User: Which surface of the Listeria protein Lin2157 does this nanobody cover?

Target: MVKVTYDGVYVLSVKEDVPAAGILHAGDLITEIDGQSFKSSQEFIDYIHSKKVGDTVKIKYKHGNKNEEASIKLTAIDKKGTPGIGITLVDDLEHHHHHH

Starting nanobody: QVQLVESGGGVVQPGRSLRLSCAASGSISSIIDIGWYRQAPGKQRELVASIDIGSGKKNYADSVKGRFTISRDNSKNTMYLQMNSLKPEDTAVYYCYAAVPKDPDRPYVIAILYWGQGTQVTVSS

Folding the sequences together gives this model.
């Protein structure tokens, strides 16, 4: 039986000069945004894109063994003014391990 | 396509050191991030250390800061994890990974991860 549940999005890296720097770290698992779970990285990104630069989102995430919350102000992450947190994401680490 | 081969795992006593190696081959010019995850029995896979290729910034899990050092040798397309002052809690399968952007033109980078086969590290009390 294959596990089909979605754990959240893993943070691979965080840009230096964004509000998320020092709050989110590589290896963190984001599980909720504004009180909502999501089924994919794309769903998470689509939610952020529905917001505006300067808006604040509340993130629930795991840092190591700790469940954390933080409010993060969205900034422009490209020259087009796209709102974002400033992180590189990975969908799911748990489904890529090898069976040996 | 990126292939990764780990080596250097083993069984050691607490307080000793190991150095893991991860040799990369294939389409390696697209890699934006490299590093190590580990997975202990019954636990989730967790980040150990990573290097952002563009900036050179290194990241470490809190549990390994000051004890582990990640490094690269670009001439050999190999990265290393020097693990000092090993503890029983460091016992796990260690996987190297390489991250390649799914779509480099997007404002958010969603990465596809390529993984090595894993190498066992056992720190016996």

Advisor: It covers a patch of strands bearing target L12, L89 and V90, the helix carrying S41 and I45, and nearby loops. In the binder's CDR3, V109 and A111 form backbone hydrogen bonds with target L89, I110 rests on the helix, and L113 meets target V90. Binder D33 and Y97 lie against target L12, while binder K57 forms a salt bridge with target E16. Residues are numbered sequentially, without an antibody scheme. All structures and binding effects here come from computation rather than experiment.

User: What does D33P/R106D do?

Advisor: It gives a large predicted loss. Binder D33 in CDR1 originally contacts target L12, while R106 in CDR3 has no steady partner. The variant cannot be placed reliably on the target. Proline might distort CDR1, but its effect cannot be separated from the charge reversal.

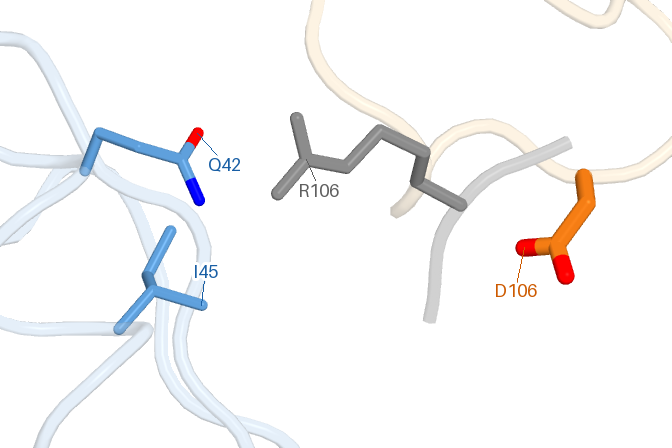
R106D near target Q42 and I45, with the variant overlaid on the earlier pose, the old side chain gray, the new one orange and target residues blue. Throughout, dashed lines are the polar contacts of just the one model drawn; the description keeps to bonds found in a majority of the models.

User: What about G56S/Y108P/V109P?

Advisor: Predicted binding is essentially unchanged, so the starting design stays. Binder Y108 only grazes target I87, whereas P108 lies against I45 and I77. Binder P109 keeps the backbone bond to target L89 and adds contact with T88, and position 56 remains without a partner. The extra packing brings no evident benefit.

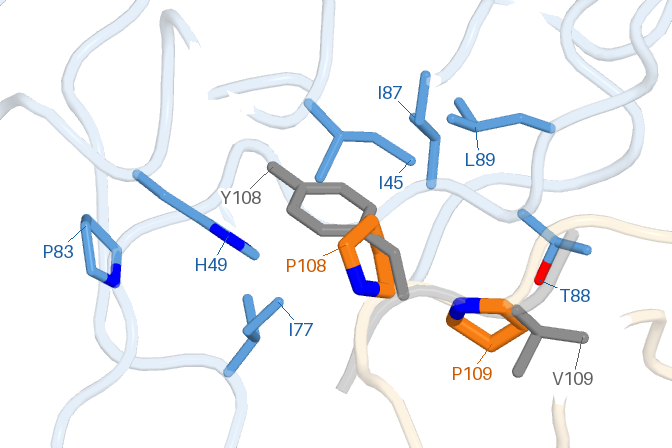
Y108P/V109P among target I45, I77, T88 and L89.

User: And Y108P/V109Y?

Advisor: This pair is predicted to be deleterious. Binder P108 again reaches target I45 and I77, but Y109 offers only the existing backbone bond, and binder K57 loses its packing against target E16. Comparison with the previous trial suggests that tyrosine suits 109 less than proline does, though position 56 also differs.

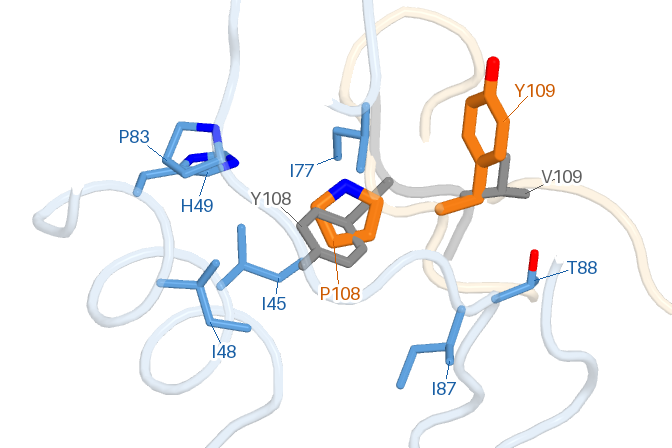
Y108P/V109Y with target I45, H49, I77 and T88.

User: How does K57I/L113I fare?

Advisor: Predicted binding is reduced. In CDR2, I57 gives up the salt bridge to target E16 and finds no replacement. Binder I113 keeps target V90 and adds L12, while the pose shifts and binder W115 reaches target H95. Either the lost E16 contact or the branched side chain at 113 could be responsible.

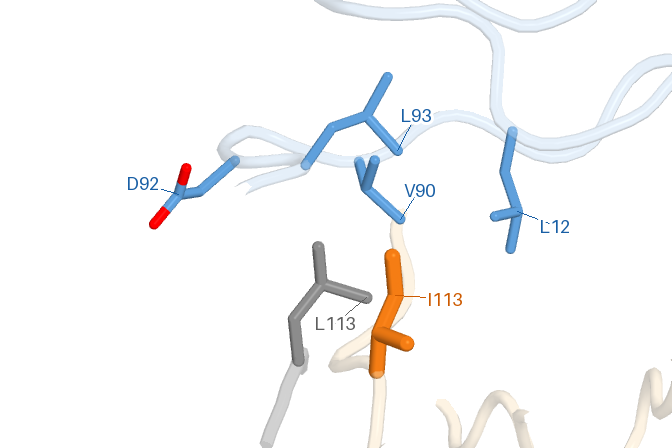
L113I beside target L12, V90 and L93.

User: What happens with K57W/I110A?

Advisor: The predicted loss is large, and no dependable pose emerges. Tryptophan cannot supply lysine's charge to target E16, and alanine removes most of the side chain that covers target S41 and I45. Uncovering the helix is a plausible cost, but this trial does not isolate it.

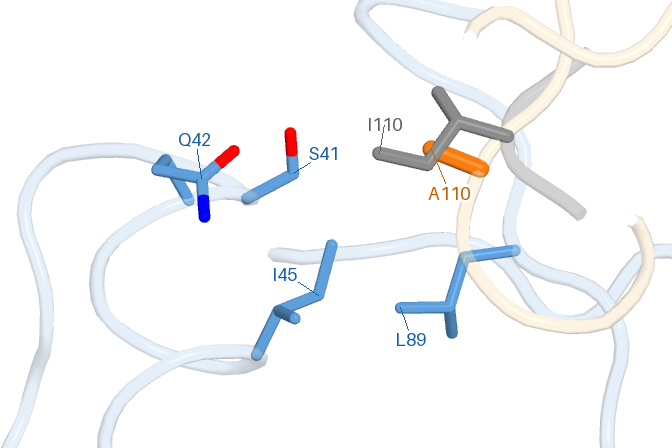
I110A facing target S41, Q42, I45 and L89.

User: And K57E/Y108S?

Advisor: These swaps are predicted to be deleterious. Binder E57 still touches target E16, but now puts two negative charges together. Binder S108 trades tyrosine's glancing contact for packing against target I45 and a hydrogen bond to H49. Repulsion may outweigh those additions.

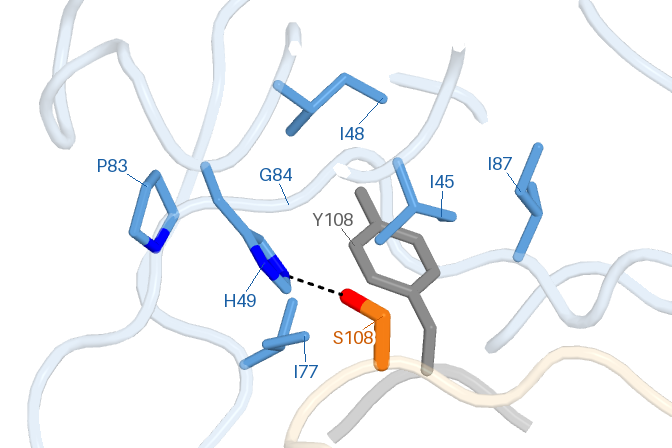
Y108S near target I45, H49 and I87.

User: What comes of N59I/A111W?

Advisor: Predicted binding is sharply reduced, with no trustworthy placement. Beforehand, binder N59 just brushes target A26, and A111 bonds to the backbone of target L89. Such pairing holds the chains close, so tryptophan may not fit, although N59I could also contribute.

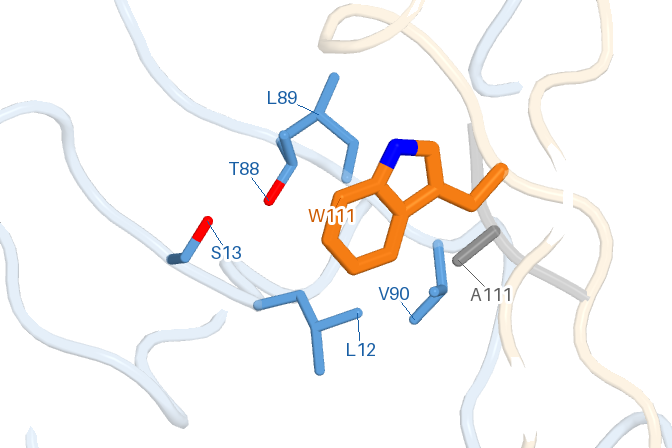
A111W beside target L12, T88, L89 and V90.

User: How about S50D/Y97F/L113Q?

Advisor: The combination is predicted to be strongly deleterious, and its pose is unresolved. Binder S50 starts without a steady contact, while Y97 and L113 cover target L12 and V90. Polar glutamine may suit that hydrophobic patch poorly, but the added charge and lost hydroxyl are also possible causes.

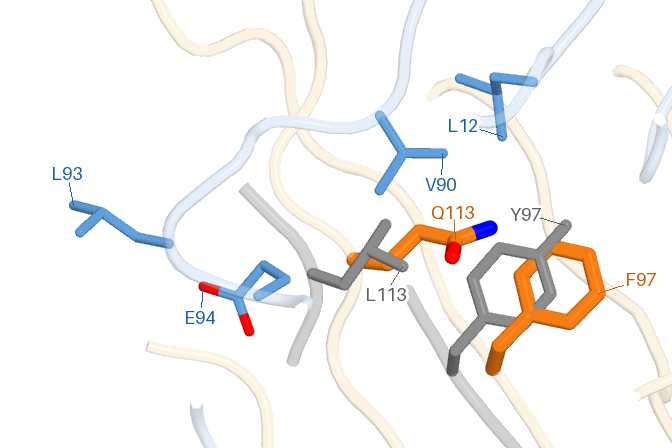
L113Q and Y97F with target L12, V90 and L93.

User: What does K57Y/Y97I do?

Advisor: It is predicted to be neutral and is not kept. Binder Y57 replaces the salt bridge with packing against target V14 and E16, so a positive charge seems dispensable there. Binder I97 hardly reaches target L12, but binder L47 and S50 pick up contacts with that leucine, and D33 hydrogen-bonds to target S13. These changes may offset each other.

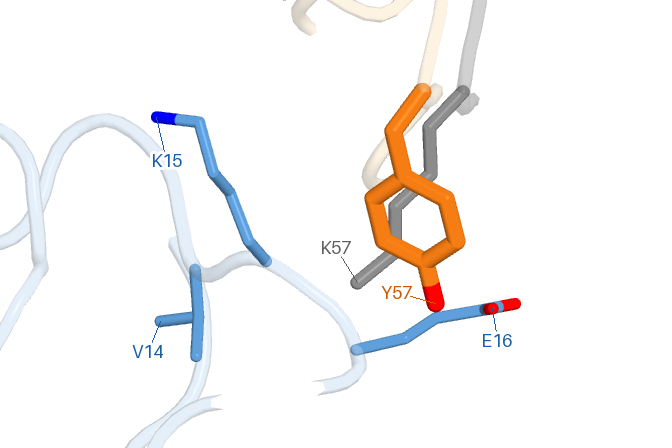
K57Y alongside target V14, K15 and E16.

User: And D52Y/V109M?

Advisor: The result is a predicted loss. Binder D52 has no steady partner, and Y52 only skims target S13. Binder M109 keeps its backbone bond and adds packing against target I45, H49 and I77. The contacts do not explain this outcome.

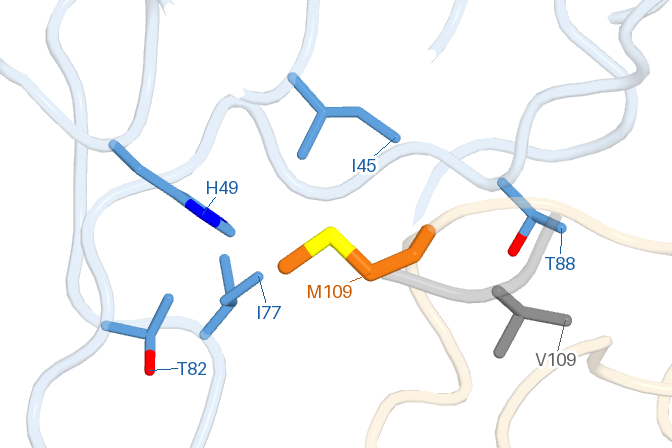
V109M among target I45, H49 and I77.

User: What about K57R/Y97W?

Advisor: Predicted binding is greatly reduced, leaving the starting nanobody as the best design so far. Arginine preserves the charge facing target E16, while tryptophan enlarges the ring against target L12. Crowding is conceivable, but without a reliable pose neither swap can be blamed.

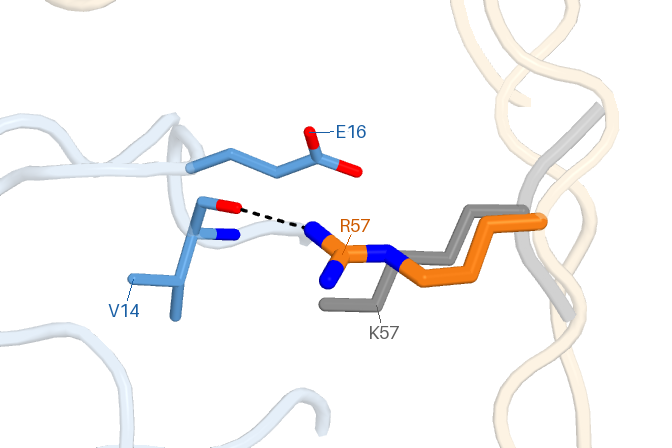
K57R near target V14 and E16.

User: How does D52E/Y108R/V109E fare?

Advisor: It is predicted to be beneficial and becomes the best design so far. Binder E52 reaches target S13, which the shorter aspartate does not. Binder R108 exchanges a faint contact with target I87 for a hydrogen bond to S13 and a backbone hydrogen bond to T88. Binder E109 retains the bond to target L89, lies against I45 and I77, and hydrogen-bonds to H49. Glutamate may suit this mixed site by offering both a short carbon stem and a polar tip, though the three swaps share the credit.

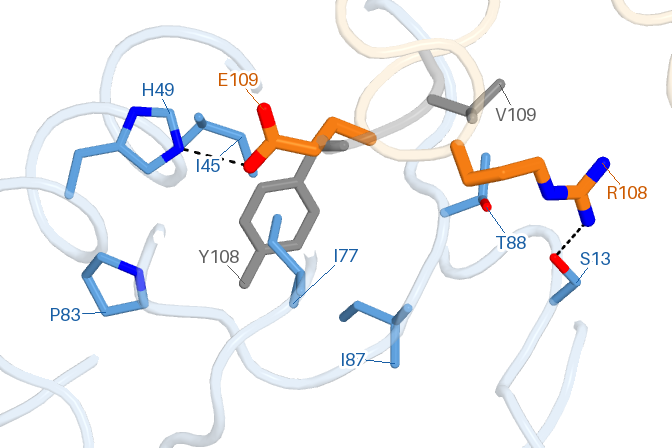
V109E and Y108R with target S13, I45, H49, I77 and T88.

User: On that background, what does N59G/R108W do?

Advisor: Predicted binding is reduced, so neither swap is kept. Binder N59 now rests on target A26, a contact that glycine loses. Binder W108 meets target K15 and I77 and still bonds to T88, but both it and binder E52 lose hold of target S13. The new aromatic packing apparently fails to compensate.

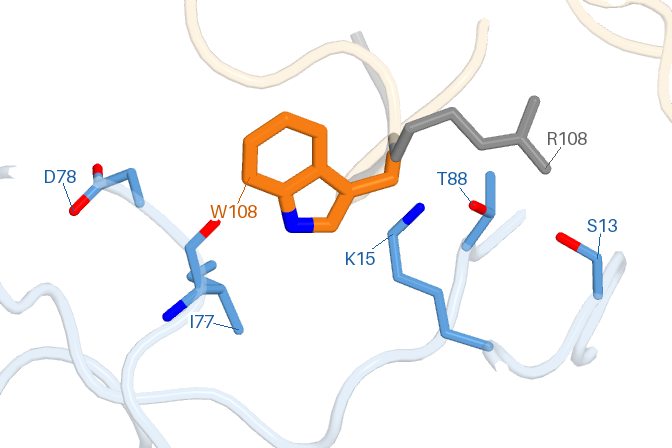
R108W among target S13, K15, I77 and T88.

User: And I32M/P107R?

Advisor: This brings a predicted gain, and both swaps carry forward. In CDR1, M32 settles against target T88, which isoleucine scarcely reaches. Binder P107 has no steady contact, whereas R107 lies along target I77, D78 and T82 and forms a salt bridge with D78. Binder A99 also meets target L12, while R108 loses its bond to target S13. The longer side chains plausibly help by extending the interface.

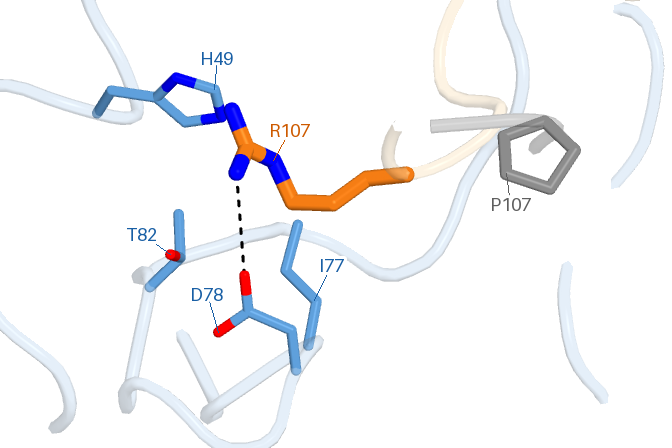
P107R near target I77, D78 and T82, with the old binder overlaid on the new pose.

User: What happens with R108Y/L113Y?

Advisor: The pair is predicted to be strongly deleterious and is dropped. In the best design so far, R108 makes a backbone hydrogen bond to target T88 and L113 covers target V90; the variant has no credible pose. The starting design accommodates Y108, which casts suspicion on the bulk at 113, although the surrounding loop has since changed.

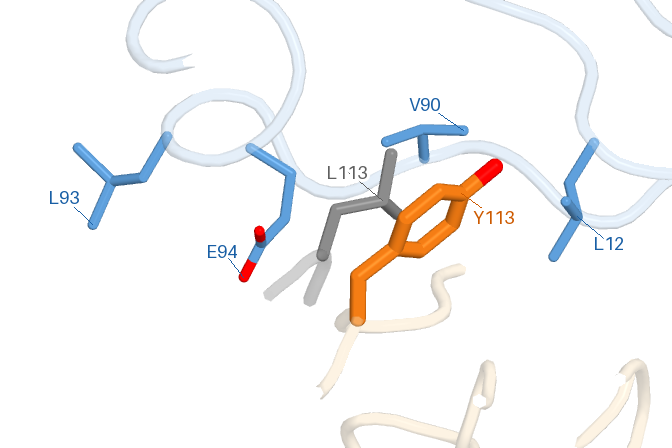
L113Y beside target L12, V90 and L93.

User: How about D33N/V100A?

Advisor: Predicted binding is improved, and both swaps are kept. Binder N33 contacts target L12 just as aspartate does, position 100 has no steady partner before or after, and binder A99 loses its contact with L12. The contacts offer no clear explanation. Removing a charge beside leucine may help, or alanine may favor the bound shape of CDR3.

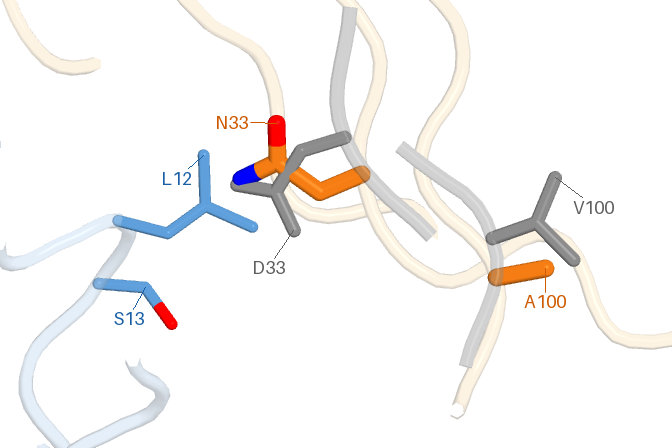
D33N/V100A with target L12 and S13.

User: Which design comes out best overall?

Advisor: The one carrying I32M/D33N/D52E/V100A/P107R/Y108R/V109E, which has a large predicted gain over the start and a confidently modelled interface.

Final nanobody: QVQLVESGGGVVQPGRSLRLSCAASGSISSIMNIGWYRQAPGKQRELVASIEIGSGKKNYADSVKGRFTISRDNSKNTMYLQMNSLKPEDTAVYYCYAAAPKDPDRRREIAILYWGQGTQVTVSS

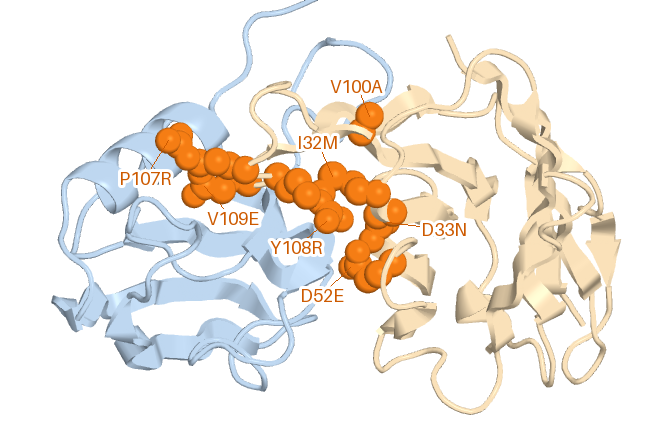
The whole final complex, with the target pale blue, the binder pale orange and side chains that differ from the start as orange spheres.

User: What does this target want from a binder?

Advisor: The predictions favor a CDR3 whose backbone pairs with the target, through binder 109 and 111 bonding to target L89, and 111 also to D91. Hydrophobic packing surrounds that pairing: binder I110 on the helix, L113 on target V90, Y97 on target L12 and M32 on target T88. Binder Y37 and W115 cover target L93, but that residue appears to belong to the histidine tag's linker and may be absent from the natural protein.

Around this core, the predictions favor long polar side chains with matching partners: binder E109 with target H49, E52 with target S13, and R107 and K102 with the target's acidic D78 and D91. The best design also has neutral N33 beside target L12 and arginine at 108. Since swaps arrive in groups, their individual contributions remain uncertain.

The predictions argue against combinations that put tryptophan at binder 97 or 111, shrink I110, replace L113, remove the side chain at 59, or place a negative charge opposite target E16. Extra packing alone does not reliably give a predicted gain; the favored design preserves the backbone pairing and its hydrophobic flanks while adding complementary polar contacts.